# Designing a minibinder for a DUF7344 domain-containing protein

The target was a DUF7344 domain-containing protein from Halobacteriales.

Target sequence: MVESNTRSPQDHPADSTRAPGDEVFSVLADRQRRQILRYLHGSDPPEGIESIADAIEDRHDAPPRRELRIALHHKHLPKLDAAGLVEYAAGDSRVVDADGIESVESHLDTAEDLGGF

Starting minibinder sequence: MKKVTLKFKGETIDLYADSIERKTHKGKDILEIEAVFSSGQPFNRYVYLKNGKPVGAYSDPNYPYDPLEEIIIN

All structures and binding changes described here were computed from models of the interface, and none was measured.

## The loops around binder positions 43 and 63

Trial 1 made the replacements T12F/N62F, and the variant's affinity was estimated to be close to that of the incumbent, the best design so far and at this point the starting one. Binder position 12, in strand 2, kept its hydrogen bond to target R66, a backbone interaction that needs no particular side chain. Loop residue N62 had lacked a steady partner, whereas F62 lay against target R18 in a shifted pose. The added contact brought no evident benefit, and the pair was not kept.

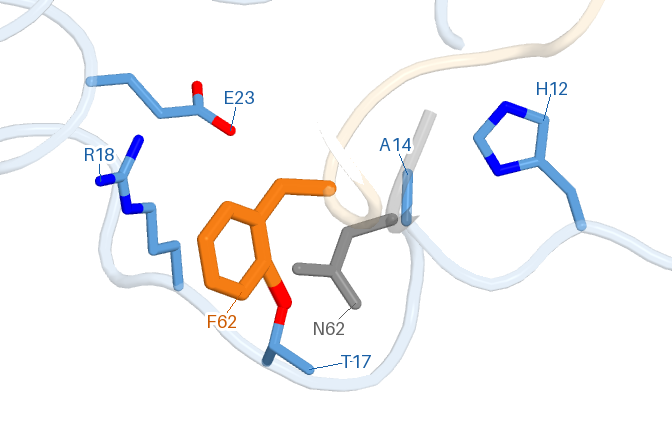
N62F near target H12, R18 and E23, with the old side chain in gray, the new one in orange and target residues in blue. Throughout, dashed lines are the polar contacts of just the one model drawn; only those that persist from model to model count as bonds in the text.

Trial 2 introduced F43D, and predicted binding deteriorated sharply. The binder's F43 had rested on a helical patch formed by target I70, A71 and K75. With aspartate, the model could not settle on a reliable pose. A short, charged side chain is costly to bury and was probably a poor match for this largely nonpolar surface.

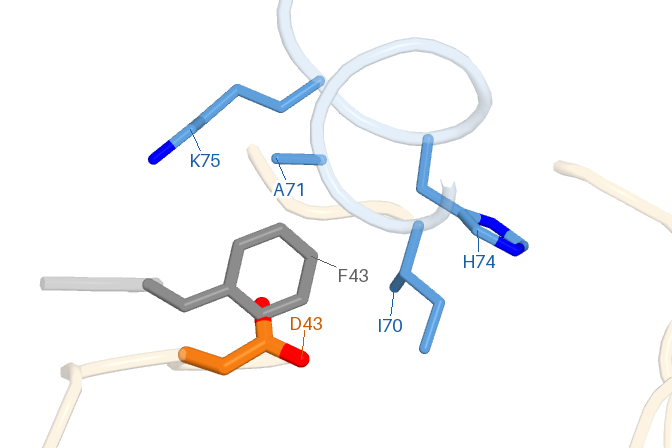
F43D with target I70, A71, H74 and K75.

In trial 3, with the incumbent as the baseline, N62A/Y63T raised predicted affinity. The binder's Y63 had lain against target K79 and A82. T63 instead met P78 and K79 and made a backbone hydrogen bond to target H12, while A62 only grazed R18, E23 and A82. The pose shifted, bringing binder K28 and I30 against target P13 and binder Y58 against H12. Smaller side chains may have let the loop settle more comfortably, although neither replacement could be credited alone. This variant became the incumbent.

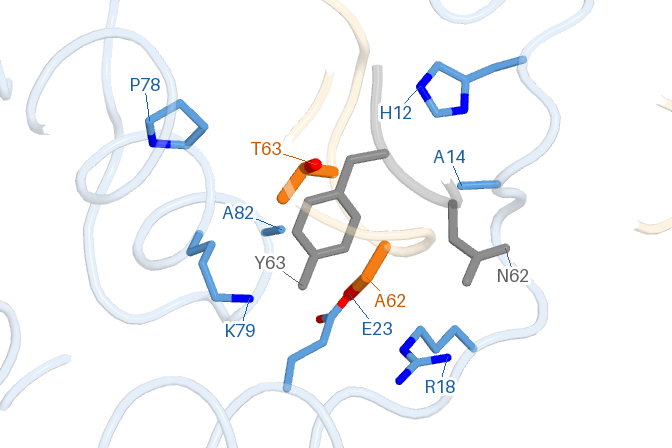
N62A/Y63T with target H12, R18, P78, K79 and A82.

## Contacts with the target's N-terminal segment

What T12S/Y65W did in trial 4 was leave predicted binding essentially as it was. Binder S12 retained the backbone bond to target R66. In the loop, Y65 had touched target S8 and H12 and made a backbone hydrogen bond to H12, while the larger W65 kept only the packing against H12. The lost interactions appeared to matter little, and the incumbent stayed.

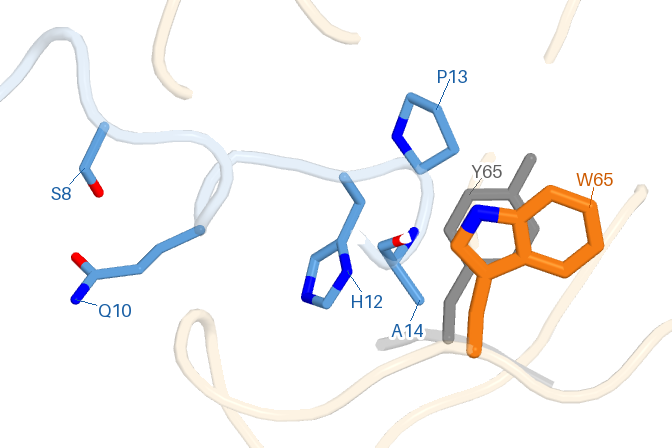
Y65W beside target S8, H12 and P13.

Trial 5 modeled K28F, which appeared to leave binding unaffected. The lysine, in binder strand 3, had leaned on target P13. Phenylalanine can pack well against proline, but here it merely brushed target D11 and was not retained.

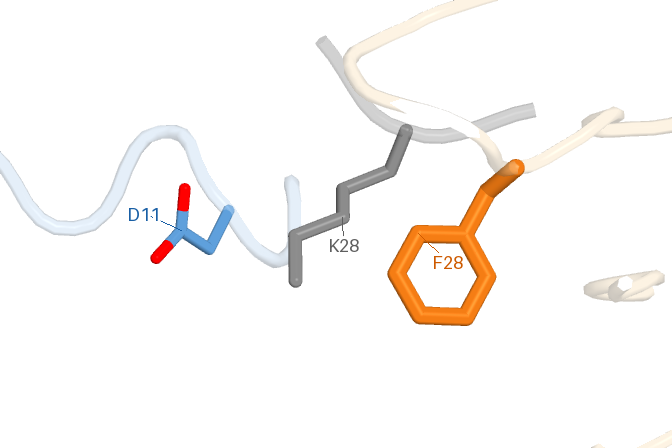
K28F near target D11, with the old binder superimposed on the new pose.

Trial 6, K50R, had no appreciable predicted effect. Neither basic side chain reached the target consistently from binder strand 4. The pose nevertheless moved, separating binder K28 and I30 from target P13 and binder Y58 from H12. These contacts, all acquired in trial 3, therefore seemed dispensable. K50 was kept.

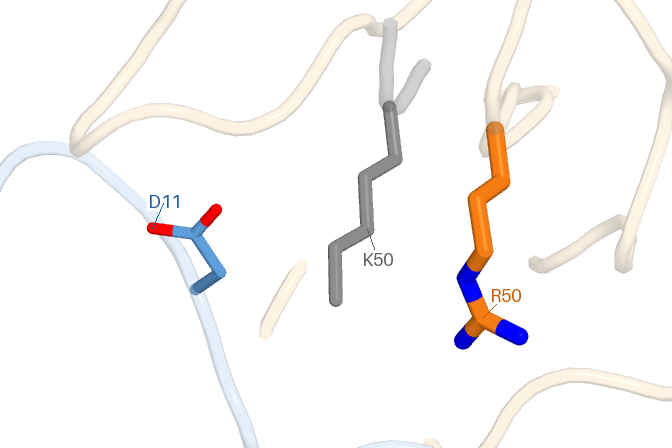
K50R with target D11.

## The loop spanning binder positions 39 to 43

In trial 7, the F43I variant's affinity was estimated to be lower than the incumbent's. The binder's phenylalanine had covered target I70, A71 and H74, but isoleucine reached only K75. Elsewhere, binder S38 gained a hydrogen bond to target E67, while I30 and Y65 lost their packing against target P13 and H12. Together with F43D, this suggested that the patch needed the breadth of a ring as well as nonpolar character.

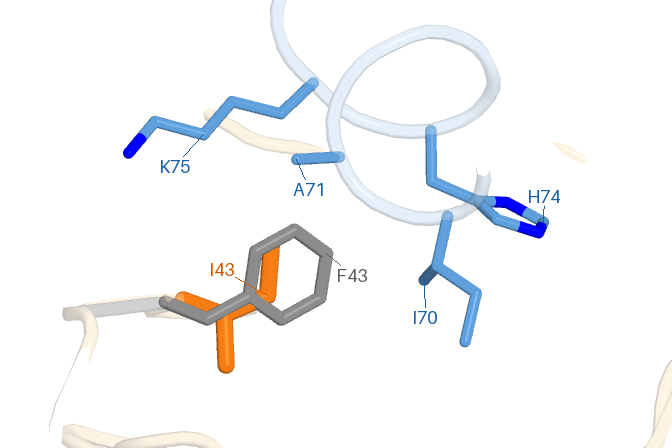
F43I with target I70, A71, H74 and K75.

Trial 8 introduced S39K, and modeled binding deteriorated. The binder's serine had touched target P64 and hydrogen-bonded to target E67 through both backbone and side chain. Lysine preserved only the P64 contact, and a new bond from binder S38 to E67 did not compensate. Although a positive charge might seem suited to glutamate, the short hydroxyl side chain apparently fitted the geometry better.

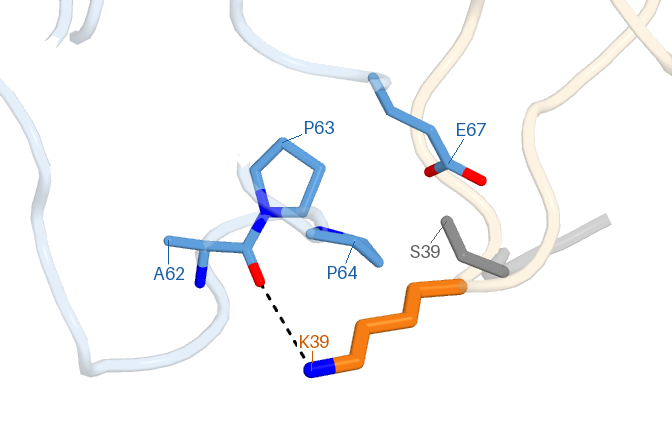
S39K beside target P63, P64 and E67.

## Binder positions 28, 58 and 65 to 67

In trial 9, D66E/P67E kept predicted affinity near the incumbent's baseline. The longer acid at binder position 66 still packed against and hydrogen-bonded to target H74, and binder position 67 remained without a steady partner. As the pose shifted, binder S38 bonded to target E67, while K28 lost its contact with target P13, and T63 and Y65 lost interactions with H12. Preserving the H74 contact may have been enough, but the pair was not adopted.

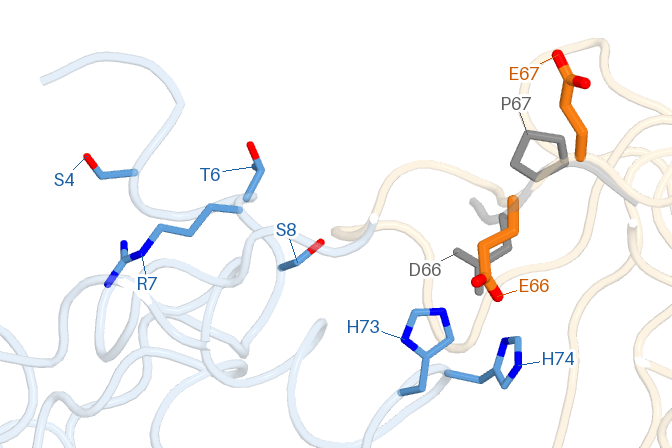
D66E/P67E with target R7, S8, H73 and H74.

Trial 10 tested K28E, whose effect was to leave computed binding much as before. Glutamate gave up the lysine's contact with target P13 and found no substitute. Binder position 28 had now tolerated both an aromatic ring and a charge reversal, which suggested that it contributed little. The incumbent stood.

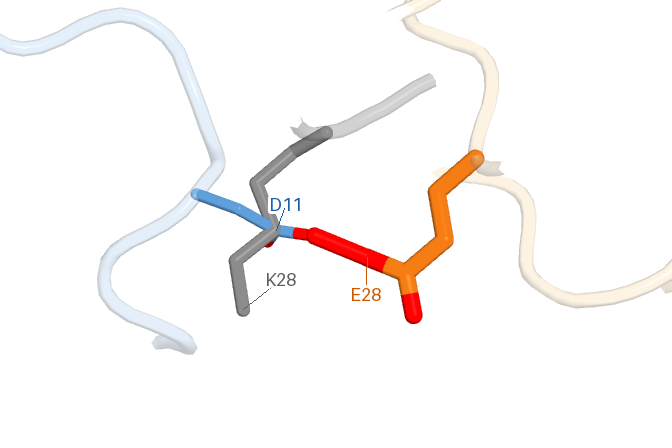
K28E near target D11, with the old binder superimposed on the new pose.

Trial 11 modeled Y58S/Y65L, and binding appeared largely unaffected. Both binder tyrosines, one in strand 5 and one in the following loop, had touched target H12, and Y65 had also met S8. Neither new side chain held a steady contact, and the shifted pose also lost packing against target P13 and A14. The variant was not kept, but it strengthened the inference that the target's N-terminal segment was peripheral.

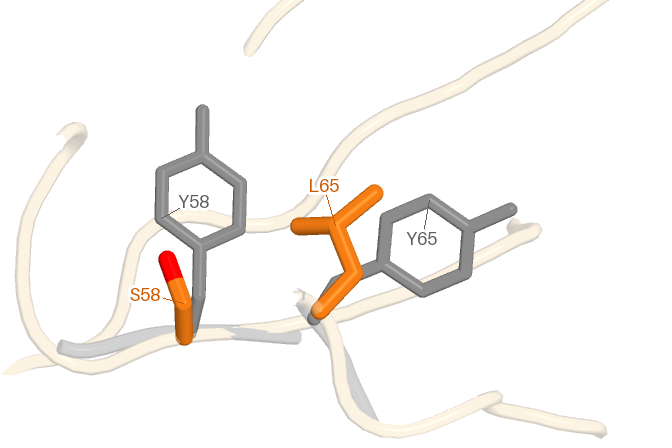
Y58S/Y65L, with the old binder superimposed on the new pose and no target residue close enough to be drawn.

## Around target P63 and the helix bearing I70 and H74

Trial 12, Q41Y, was predicted to be favorable. The binder's loop glutamine had touched only target P63. Tyrosine kept that contact, lay against Q32 and hydrogen-bonded to both Q32 and H76. Binder S38 bonded to target E67, while Y58 and Y65 lost their packing against H12. A ring with a polar group plausibly suited this mixture of proline and polar side chains. The S38 bond was a weaker explanation, since it had also appeared in poorer variants. Q41Y was carried into the new incumbent.

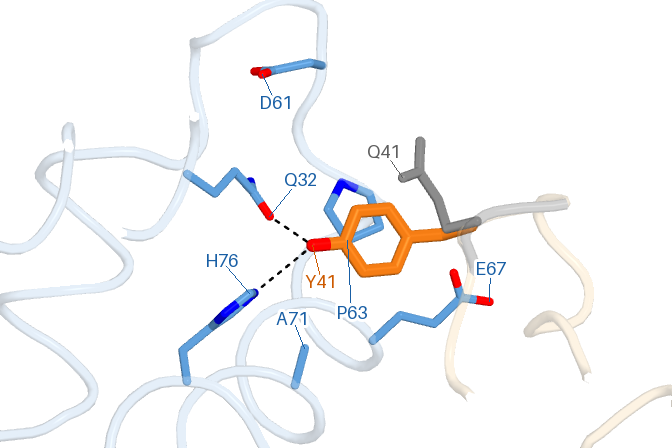
Q41Y among target Q32, P63 and H76.

In trial 13, the affinity of F37I/Y58Q was estimated to be far below the incumbent's. Binder loop residue F37 had spanned target E67 and I70, whereas isoleucine touched only E67. Position 58 had no steady contact before or after. Binder Y41 gained packing against target A71, but S59 and D66 lost theirs against K79 and H74. Uncovering I70 was the likelier cause, especially as Y58 had been replaced harmlessly in trial 11, although F37I was never tested alone.

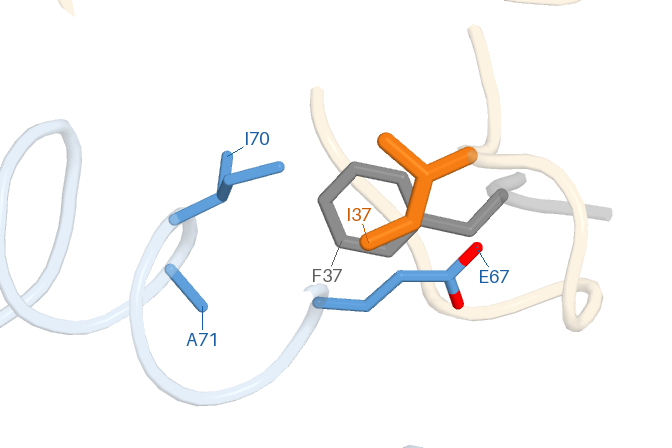
F37I with target E67, I70 and A71.

Trial 14 combined E11Q/D66E, and predicted binding held steady. In binder strand 2, the neutral Q11 lost the salt bridge to target R69 but kept the hydrogen bond to H74. Binder E66 also maintained its contacts with H74. The pose shifted, breaking the backbone bond from binder T12 to target R66. Neither that bond nor the salt bridge seemed essential, and the incumbent remained.

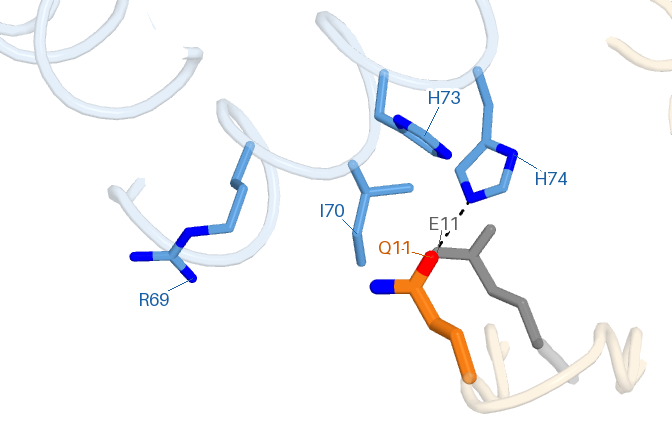
E11Q with target R69, I70, H73 and H74.

In trial 15, P64V held predicted affinity at about the baseline. The binder's loop proline had lacked a steady partner, and valine reached target R7. This further contact with the N-terminal segment offered no clear advantage and was not retained.

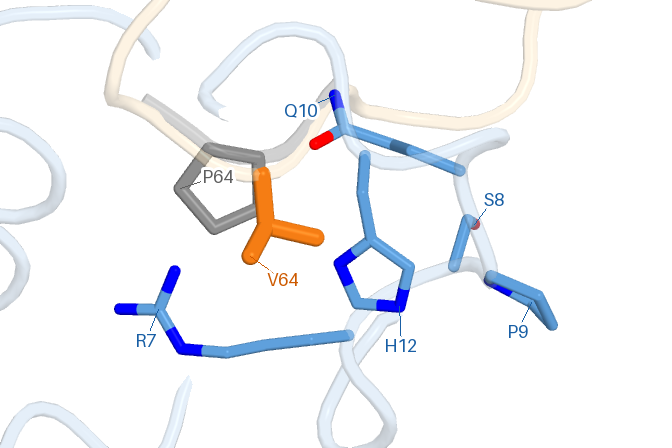
P64V near target R7, S8 and P9.

What Y41H did in trial 16 was leave modeled binding roughly unchanged. Histidine lost the binder tyrosine's interactions with target Q32 and H76, but stayed against P63 and hydrogen-bonded to the backbone of target D61. The common feature thus seemed to be a polar aromatic ring on P63, with some freedom in its bonding partner. Y41 was kept.

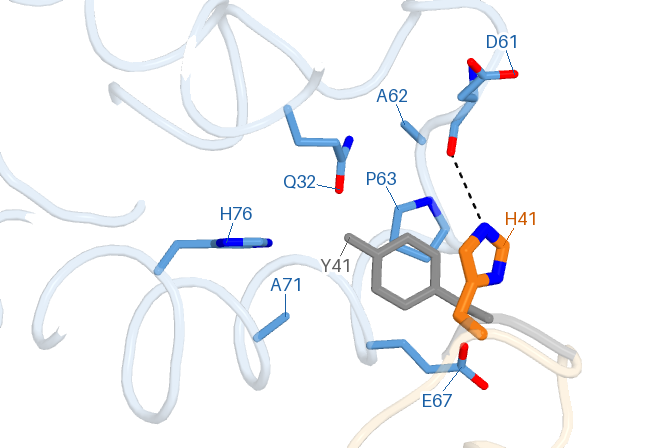
Y41H among target Q32, D61, P63 and H76.

Trial 17 modeled F43Y, which appeared to have little effect on binding. The binder's tyrosine still covered target I70, A71 and K75, though no longer H74, and binder E11 lost its salt bridge to target R69. Unlike aspartate and isoleucine, tyrosine preserved the ring, supporting the inference that this patch favored an aromatic side chain. F43 remained in place.

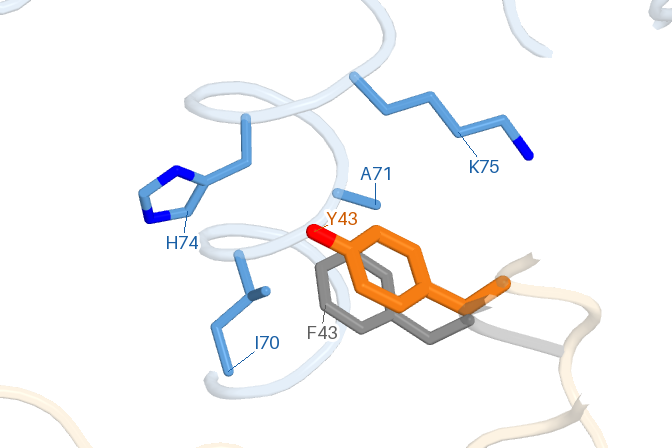
F43Y with target I70, A71, H74 and K75.

Trial 18, E11D/D66Y, was computed to be favorable. The shorter D11 kept both the salt bridge to target R69 and the hydrogen bond to H74. Binder D66 had engaged only H74, whereas Y66 lay against target H73, H74 and A90 and hydrogen-bonded to the H73 backbone. This broader footprint plausibly explained the gain, but the two replacements were not separated. Both entered the new incumbent.

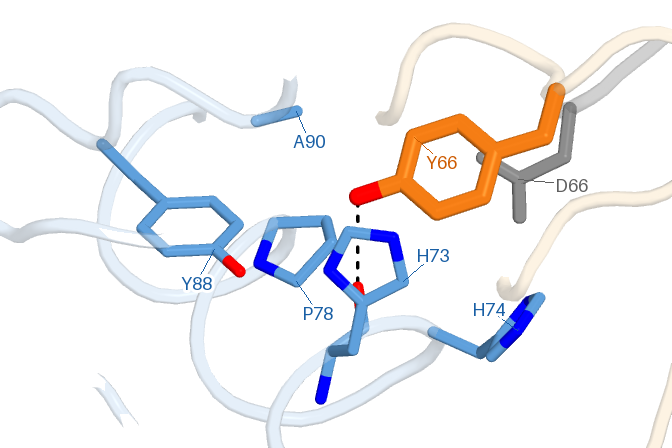
D66Y with target H73, H74, Y88 and A90.

In trial 19, the R45E/Y48F variant's affinity was estimated to be lower than the incumbent's. In binder strand 4, R45 had hydrogen-bonded to the backbone of target H74, which glutamate scarcely reached. F48 lost the tyrosine's contact with target P9, and packing against target K79 passed from binder S59 to D60. Arginine can donate a hydrogen bond to a backbone carbonyl and glutamate normally cannot, which may explain the decline, though Y48F could have contributed.

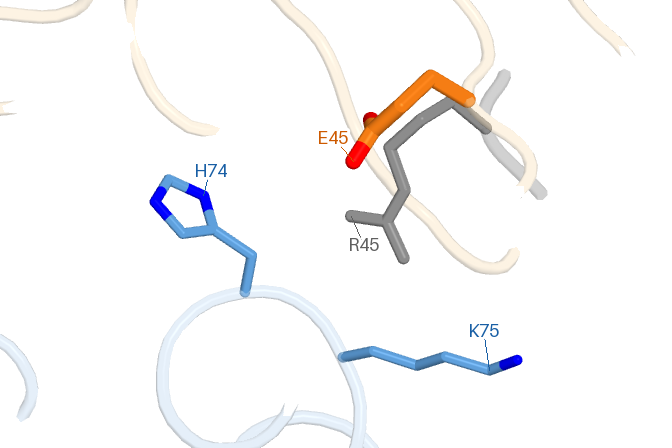
R45E beside target H74 and K75.

## What the target wants from a binder

The best design came from trial 18 and carried E11D/Q41Y/N62A/Y63T/D66Y. Its interface was modeled with confidence, and it was predicted to bind far better than the starting design.

Final sequence: MKKVTLKFKGDTIDLYADSIERKTHKGKDILEIEAVFSSGYPFNRYVYLKNGKPVGAYSDPATPYYPLEEIIIN

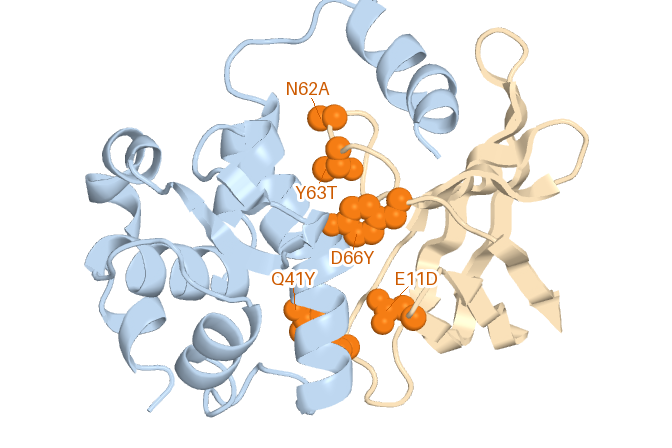
The final complex, with the target in pale blue, the binder in pale orange and side chains that differ from the start as orange spheres.

The predictions favored a binder centered on the target's helical surface from E67 to K79. Target I70 was best covered by aromatic rings, with phenylalanine or tyrosine at binder position 43 and probably phenylalanine at 37. Binder F8 and I13 added nonpolar packing around H74, though neither was varied. Polar support came from serine at 39 for target E67, a hydrogen-bonding residue at 11 for H74 and probably arginine at 45 for the H74 backbone.

At the edges, the predictions favored tyrosine or histidine at binder position 41, against target P63. They also favored small residues at 62 and 63, and tyrosine at 66 together with aspartate at 11, each supported only as a pair.

The replacements to avoid were aspartate or isoleucine at 43, lysine at 39 and, with less certainty, isoleucine at 37 and glutamate at 45. Contacts with the target's N-terminal segment came and went with little predicted consequence, and offered a poor basis for choosing between designs.